Engineer: The target is heat shock protein HSP20 from Syntrophoarchaeum.

Target sequence: MVDLPEEVFTTPPRDPIVDLFLADGEIHVTCELLGVDEESIHVCVKERTLVIHATGGMDIHTREIWLPVPVETDEIKKHYKNGVLEIILKQRSS

Starting nanobody: QVQLQESGGGLVQPGGSLRLSCAASGSRFSYKIMGWYRQDPGKGRELVALIQDPNIIMYAGSVKGRFTISRDNAKNTVYLEMSSLKPEDTAVYYCNATIYLSPPDYPDFWGQGTQVTVSS

This is the structural model for those sequences.
Amino acid sequence: MVDLPEEVFTTPPRDPIVDLFLADGEIHVTCELLGVDEESIHVCVKERTLVIHATGGMDIHTREIWLPVPVETDEIKKHYKNGVLEIILKQRSS
Amino acid sequence: QVQLQESGGGLVQPGGSLRLSCAASGSRFSYKIMGWYRQDPGKGRELVALIQDPNIIMYAGSVKGRFTISRDNAKNTVYLEMSSLKPEDTAVYYCNATIYLSPPDYPDFWGQGTQVTVSS
Repeated sequence: MVDLPEEVFTTPPRDPIVDLFLADGEIHVTCELLGVDEESIHVCVKERTLVIHATGGMDIHTREIWLPVPVETDEIKKHYKNGVLEIILKQRSS
Repeated sequence: QVQLQESGGGLVQPGGSLRLSCAASGSRFSYKIMGWYRQDPGKGRELVALIQDPNIIMYAGSVKGRFTISRDNAKNTVYLEMSSLKPEDTAVYYCNATIYLSPPDYPDFWGQGTQVTVSS
């Protein structure tokens, strides 16, 4: 990752820190997502990719996260509080 | 041709620590995902930890908080720091790496495995 000096450029959006863990048939996702409008947060899964999209002011935040297991795409729980987005995905039954 | 060279396995007591390393060598490729799986006899391989460049880290729930994955992109090396080891962590640990080739073709490669044994 390349850091740019702030005094030379406008501050670019930075990639958020994303942690995932798999437990009890669920994937628990925690994503640091500062400076966004909560109402702008959209989460979906397309094939094996979790997509997070959000905006705040003029900034656009998009993250694509590969999932090691297939998940149910129509059962996504999300909760945003204090700059942290929490997502729960259910692993698809075989 | 990519080759993965694992090191750091061994015998430890419960509560102990180990650090696994896996260095990727061969052709110049961009590595998309690197990480670790483990396998008990008679079971399939299970995920332990993966790191997607740059800032996406995945853990199995059973190891979260005890294991830490990290990556040195300059050396194409992934590390697994294991602490608070339990007998249930006993397994062969396999390094796995996925390279960028051409979407949707992202082939992966496996190391030969390193044994971790946790016993009192």

Analyst: Every structure and outcome here, whether gain, loss or tie, is computed rather than measured.

Engineer: Numbering sequentially along each chain, what do the binder mutations Q52L, I56V, M58R and Y59Q in CDR2 do?

Analyst: This candidate is expected to be a much weaker binder, with no reliable pose. Originally, binder Gln52 hydrogen-bonds to the backbone of target Trp66, while binder Ile56, Met58 and Tyr59 meet target Val18, Leu20 and Leu22, respectively. Losing that bond or placing arginine against nonpolar surface could hurt, though neither is isolated.

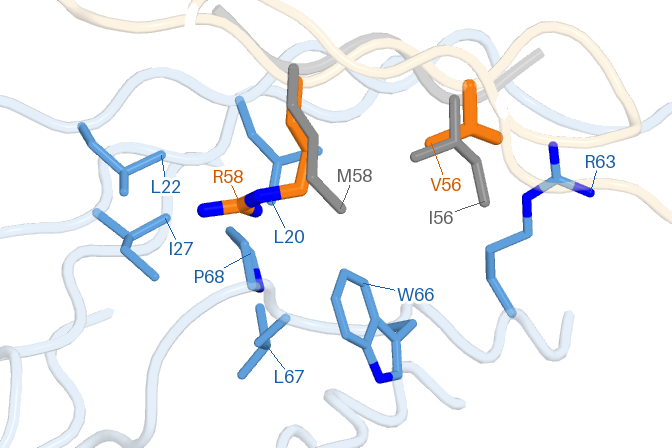
M58R and I56V on the earlier pose near target Leu20 and Pro68, with old side chains gray, new ones orange and target residues blue. These views use one predicted model apiece and draw its polar contacts as dashes; some don't hold up in repeat predictions, and the text doesn't count them.

Engineer: What about M58L alone?

Analyst: A weaker binder than the start is expected. Methionine rests against target Leu20 and Pro68, whereas the leucine candidate cannot be placed confidently. Both are hydrophobic, so shape may matter.

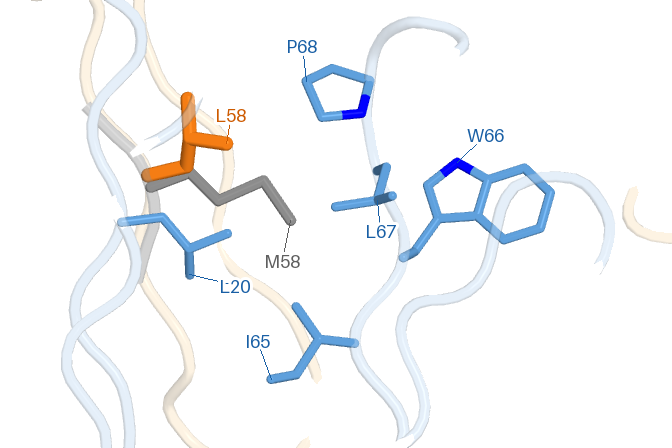
M58L beside target Leu20 and Pro68.

Engineer: And I99L, in CDR3?

Analyst: It is expected to be a stronger binder, so I99L is kept. Neither residue touches the target steadily, and binder Leu47 loses contact with target Leu22, leaving the gain unexplained.

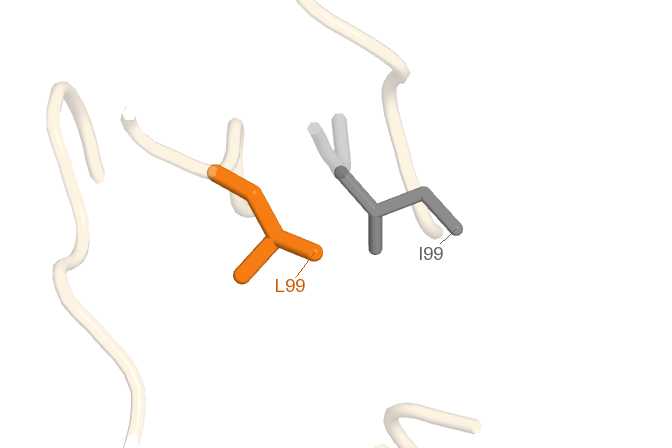
I99L, with no target residue close enough to draw.

Engineer: Suppose we add I33L in CDR1, with N55F, I57F and Y59D in CDR2.

Analyst: Expect a far weaker binder, lacking a dependable pose. Binder Ile33 originally touches target Trp66, and the other three pair backbone to backbone with target Val18, Leu20 and Leu22. Aspartate, a poor strand former, might disturb that pairing, but any of the four could contribute.

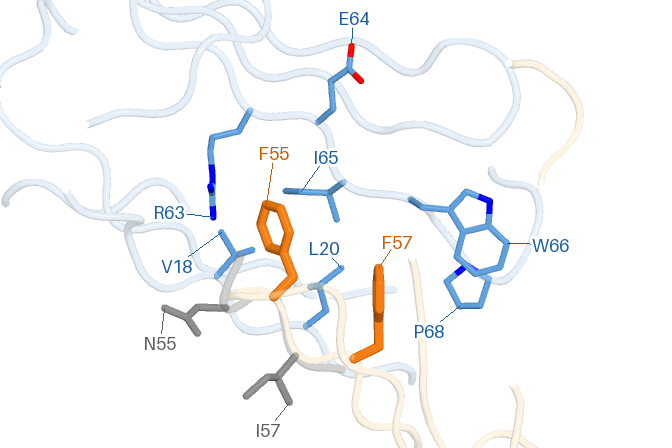
N55F and I57F on the earlier pose, near target Val18 and Leu20.

Engineer: How do I33G, I56Y, I57G and Y59F fare?

Analyst: The prediction is a much weaker binder whose placement is uncertain. Glycine removes the side chain touching target Trp66 and may loosen the binder strand at 57. Tyrosine may also crowd target Val18 and Ile65, where binder Ile56 sits.

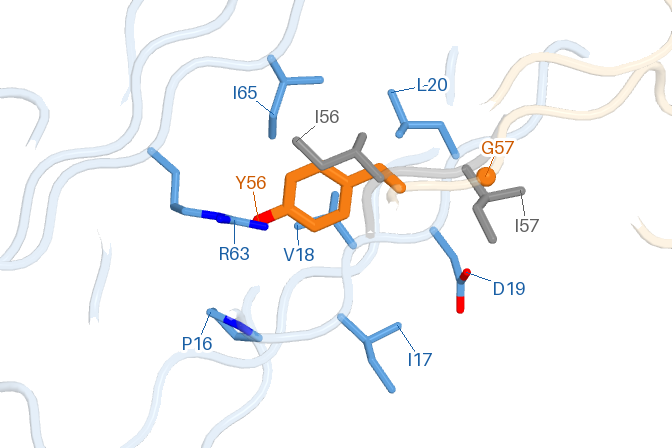
I56Y and I57G on the earlier pose, near target Val18 and Ile65.

Engineer: What does N55I do?

Analyst: It is expected to make a weaker binder. The pose shifts, this position's backbone hydrogen bond moves from target Val18 to Ile17, and binder Ile57 reaches target Pro16. The altered pairing may fit less well.

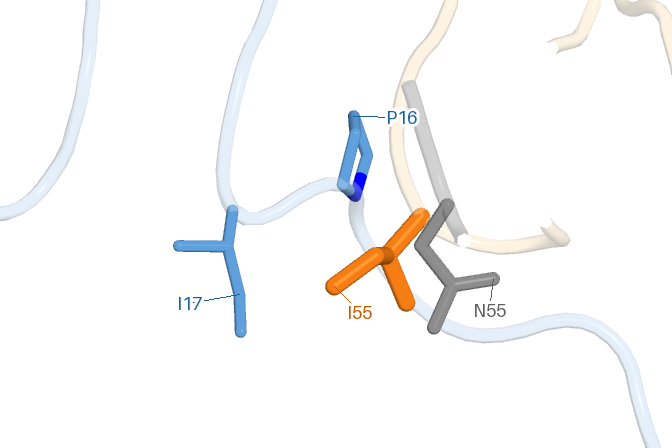
N55I near target Pro16 and Ile17, with the old binder laid onto the new pose.

Engineer: And K32I, in CDR1?

Analyst: A stronger binder is expected, and K32I joins I99L. Neither lysine nor isoleucine holds a target contact, but binder Thr98 and Tyr100 now meet target Trp66, and binder Tyr106 meets target Arg48. The effect may be indirect, through the positioning of CDR3.

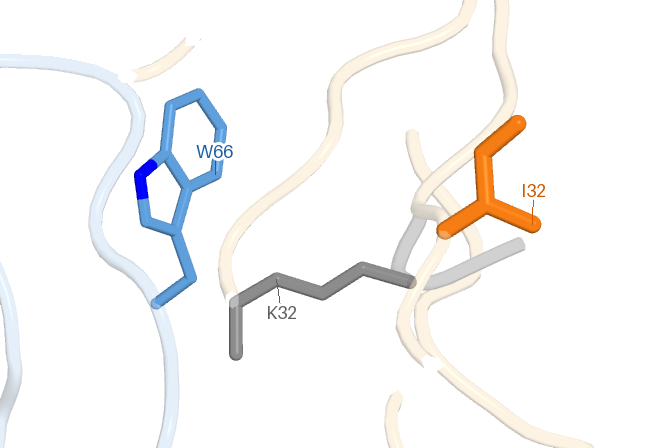
K32I with target Trp66.

Engineer: What happens with L50K, in CDR2?

Analyst: That is expected to be a far weaker binder, and no trustworthy pose emerges. Leucine lies against target Trp66 and Pro68, where lysine would probably bury an unpaired charge.

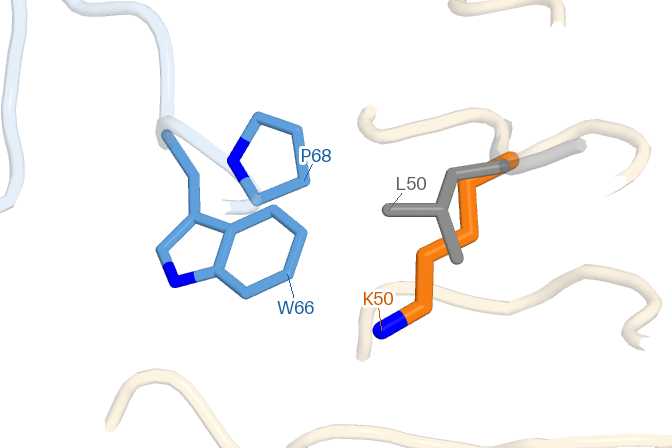
L50K beside target Trp66 and Pro68.

Engineer: How about Y106R, in CDR3?

Analyst: The expectation is a weaker binder. Tyrosine touches target Arg48 and Trp66; arginine keeps only the latter, which binder Tyr100 no longer reaches. Repulsion between the two arginines is a plausible cause.

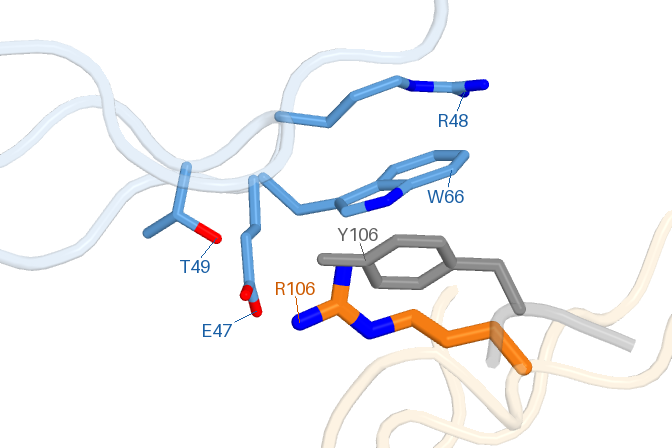
Y106R near target Arg48 and Trp66.

Engineer: What does N55I do with K32I present?

Analyst: Again a weaker binder is predicted. The backbone bond to target Val18 survives this time, but asparagine's packing against target Ile17 disappears. A greasier side chain does not guarantee better packing.

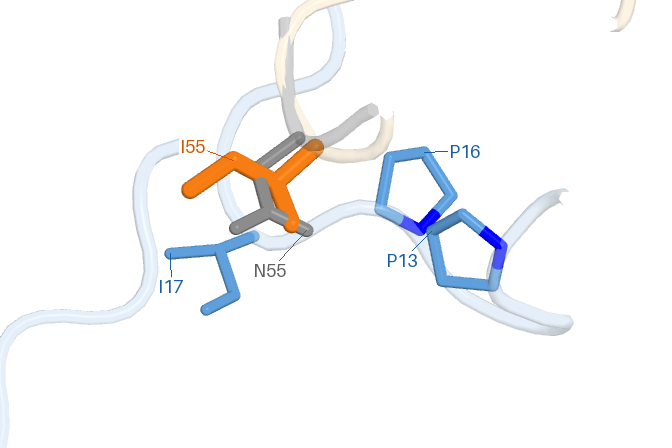
N55I near target Pro13, Pro16 and Ile17, with the old binder laid onto the new pose.

Engineer: And I33L, N55F, Y59M and Y106T together?

Analyst: They are expected to give a much weaker binder. Binder Leu33 retains target Trp66, and binder Phe55 and Met59 still make backbone bonds, but the pose moves. Binder Thr106, Thr98 and Met58 lack the earlier contacts with target Arg48, Trp66 and Ile27, respectively, suggesting that backbone pairing alone is insufficient.

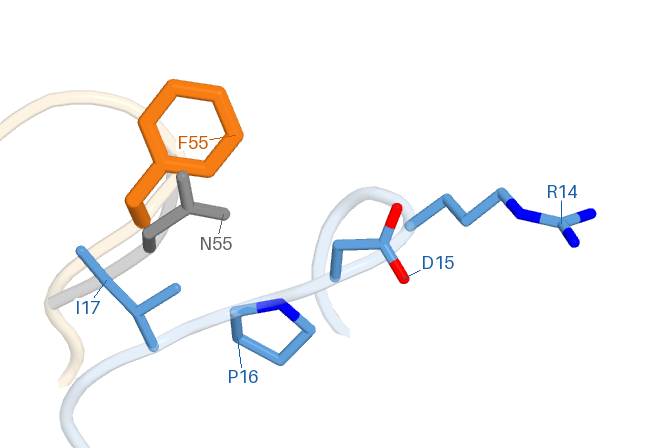
N55F near target Asp15 and Ile17, with the old binder laid onto the new pose.

Engineer: What about Q52L with Y106L?

Analyst: A far weaker binder is expected, without a credible pose. Binder Gln52 hydrogen-bonds to the backbone of target Glu64 and Trp66, which leucine's side chain cannot do. The ring against target Arg48 and Trp66 also goes, so either mutation could be responsible.

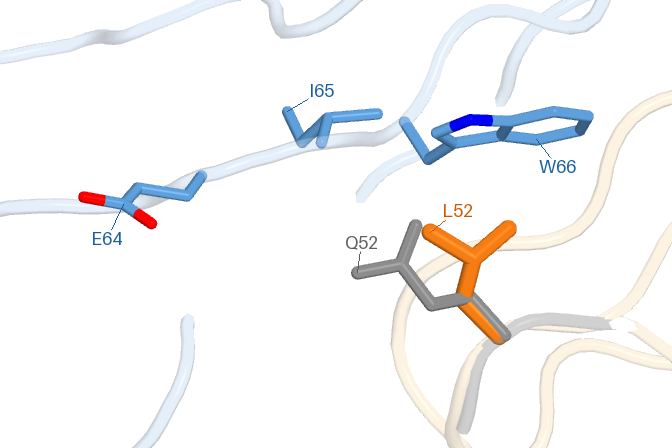
Q52L on the earlier pose, beside target Glu64, Ile65 and Trp66.

Engineer: And Y59L alone?

Analyst: It comes out as a weaker predicted binder. Both residues make backbone bonds to target Leu20 and Leu22, so the contacts don't explain the decline.

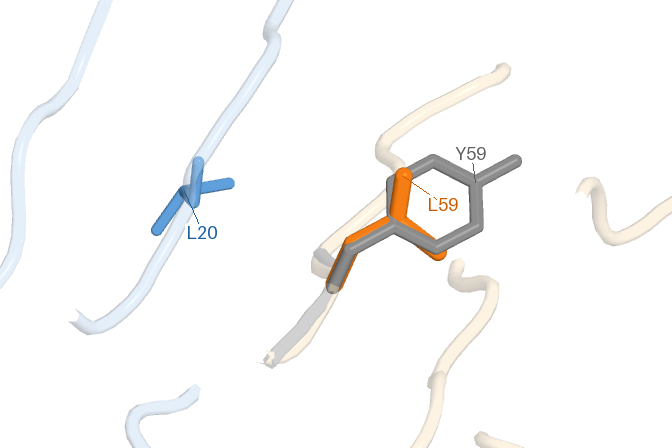
Y59L near target Leu20, with the old binder laid onto the new pose.

Engineer: How do Q52A, N55K, I56L and Y100F compare?

Analyst: Expect a much weaker binder, with its pose unresolved. Alanine cannot make glutamine's bonds to the target backbone. The other mutations alter side chains touching target Ile17, Val18, Ile65 and Trp66, so the cause cannot be singled out.

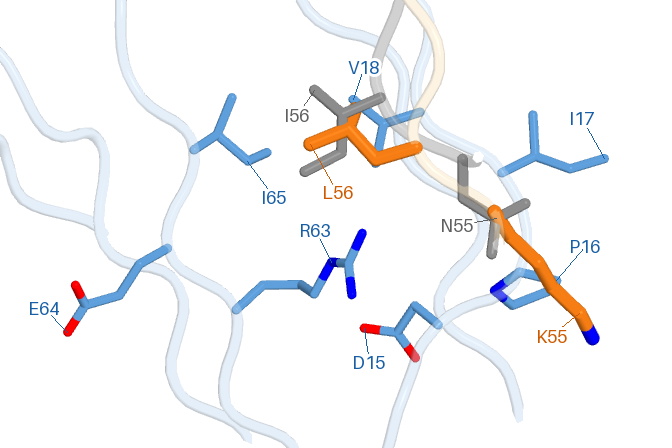
I56L and N55K near target Ile17, Val18 and Ile65.

Engineer: What of L50I, N55L, T98Y and Y100M?

Analyst: This is expected to be a comparable binder, and the best design so far stays. Binder Leu55 gains target Arg14 and Pro16, and binder Tyr98 keeps target Trp66, but binder Ile50, Met100 and Tyr106 all miss that tryptophan. Gains and losses may cancel.

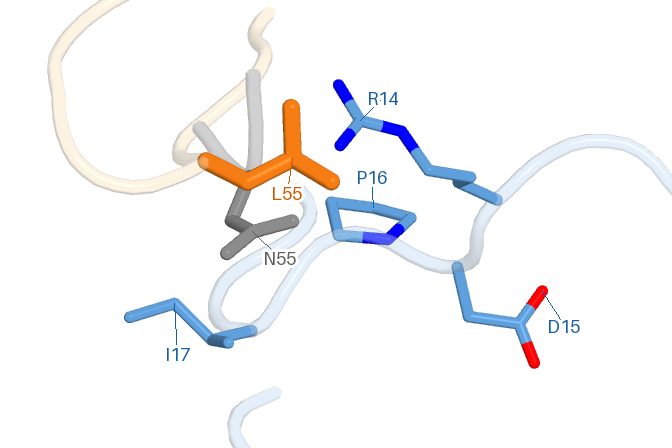
N55L near target Arg14, Pro16 and Ile17.

Engineer: And N55F by itself?

Analyst: A weaker binder is the prediction. Phenylalanine preserves the backbone bond to target Val18 but exchanges packing against target Ile17 for Pro13, apparently a poor trade.

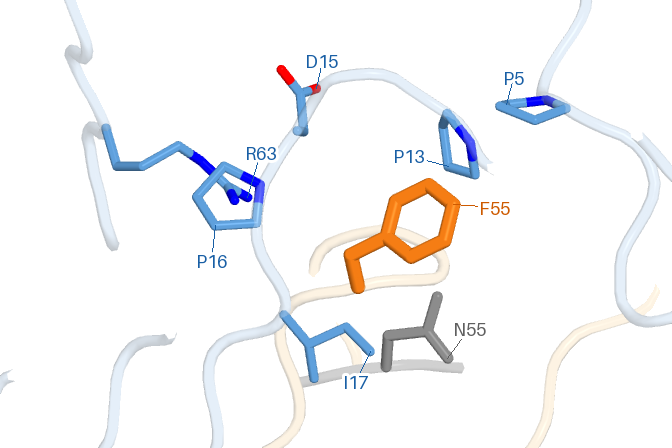
N55F near target Pro13 and Ile17.

Engineer: What do I57R and Y100P do?

Analyst: Together they are expected to make a stronger binder, and both carry forward. Binder Arg57 keeps the backbone pairing and adds a salt bridge to target Asp19, while binder Pro100 still touches target Trp66. Binder Asn55 also gains a hydrogen bond to the backbone of target Asp15, and binder Tyr59 meets target Phe21. The charge pairing may help, but neither mutation is tested alone.

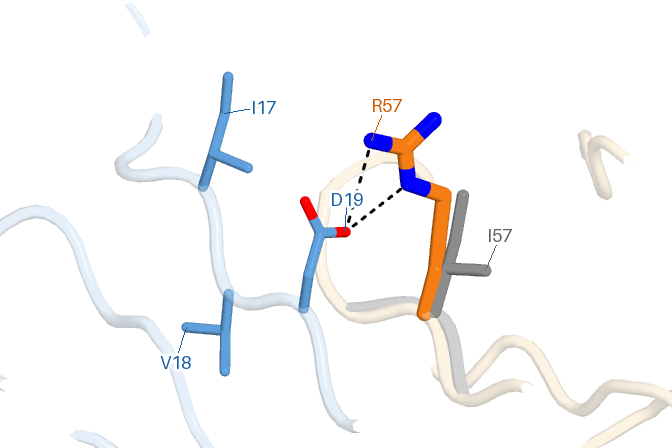
I57R beside target Ile17, Val18 and Asp19.

Engineer: How about Q52M with N55F?

Analyst: That candidate is expected to be a much weaker binder. Binder Met52 only grazes target Glu64 and Trp66, without glutamine's hydrogen bond. Binder Phe55 lies against target Asp15 and Ile17 but loses the bond to the former. Nonpolar contact seems a poor substitute for these bonds.

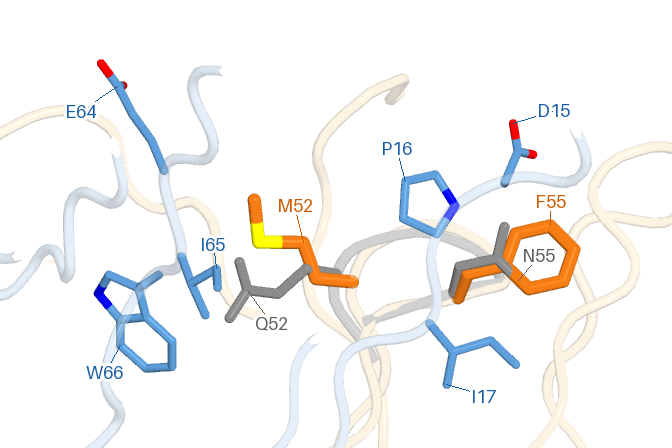
N55F and Q52M near target Asp15, Ile17 and Trp66.

Engineer: And R57Y, M58L, T98V and P104L?

Analyst: A stronger binder is expected, so all four are kept. Binder Tyr57 gives up the salt bridge but covers target Ile17, with backbone pairing intact. Binder Leu58 retains target Leu20 and Pro68, and binder Val98 retains target Trp66. Binder Leu104 reaches target Glu47, where proline had no steady contact, and binder Tyr106 gains a hydrogen bond to target Arg48. No mutation earns sole credit; M58L, unfavorable alone earlier, may be offset or may suit its new neighbors.

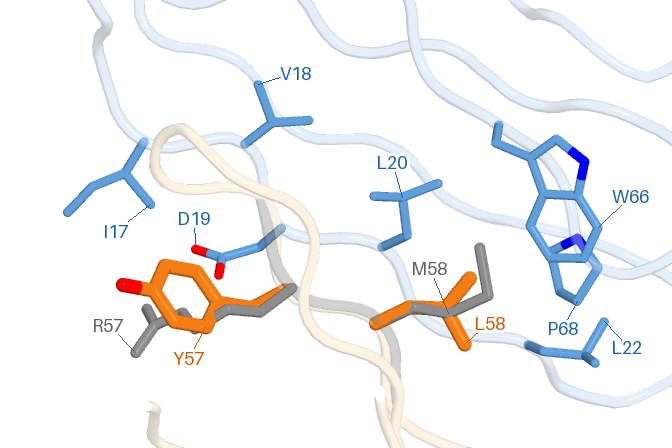
R57Y and M58L near target Ile17, Leu20 and Pro68.

Engineer: Which design is best overall?

Analyst: The one carrying K32I, I57Y, M58L, T98V, I99L, Y100P and P104L, expected to be a far stronger binder than the start, with a confidently modelled interface.

Its sequence: QVQLQESGGGLVQPGGSLRLSCAASGSRFSYIIMGWYRQDPGKGRELVALIQDPNIYLYAGSVKGRFTISRDNAKNTVYLEMSSLKPEDTAVYYCNAVLPLSPLDYPDFWGQGTQVTVSS

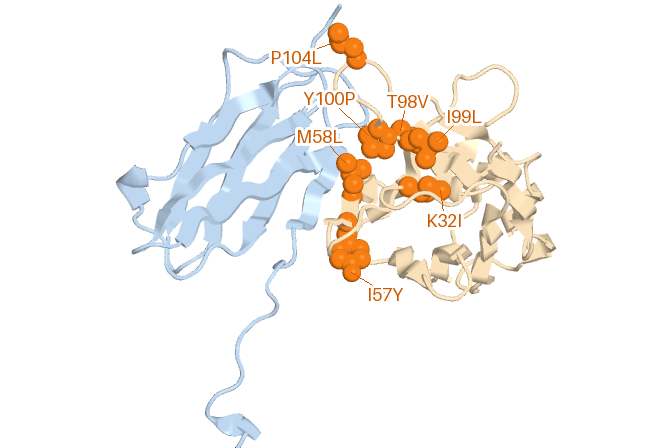
The final complex, with the target pale blue, the binder pale orange and side chains differing from the start as orange spheres.

Engineer: What does this target want from a binder?

Analyst: The predictions favor a strand pairing binder positions 55, 57, 59 and 61 with the backbone of target Val18, Leu20 and Leu22. Side chains matter too: the binder does best with asparagine at 55 and tyrosine at 59, while 57 accepts arginine or tyrosine in combinations.

They also favor nonpolar packing, with binder Ile33 and Val98 against target Trp66, binder Leu50 and Leu58 against target Pro68, and binder Ile56 against target Val18 and Ile65. Binder Gln52 supplies a hydrogen bond to the target backbone, and binder Tyr106 suits target Arg48. Binder Ile32 and Leu99 help without steady contact.

They disfavor positive charge at binder positions 50 and 106, isoleucine or phenylalanine at 55, and leucine at 59. Replacing binder Gln52 also looks risky: every candidate doing so is predicted to be far weaker, although each carries other mutations.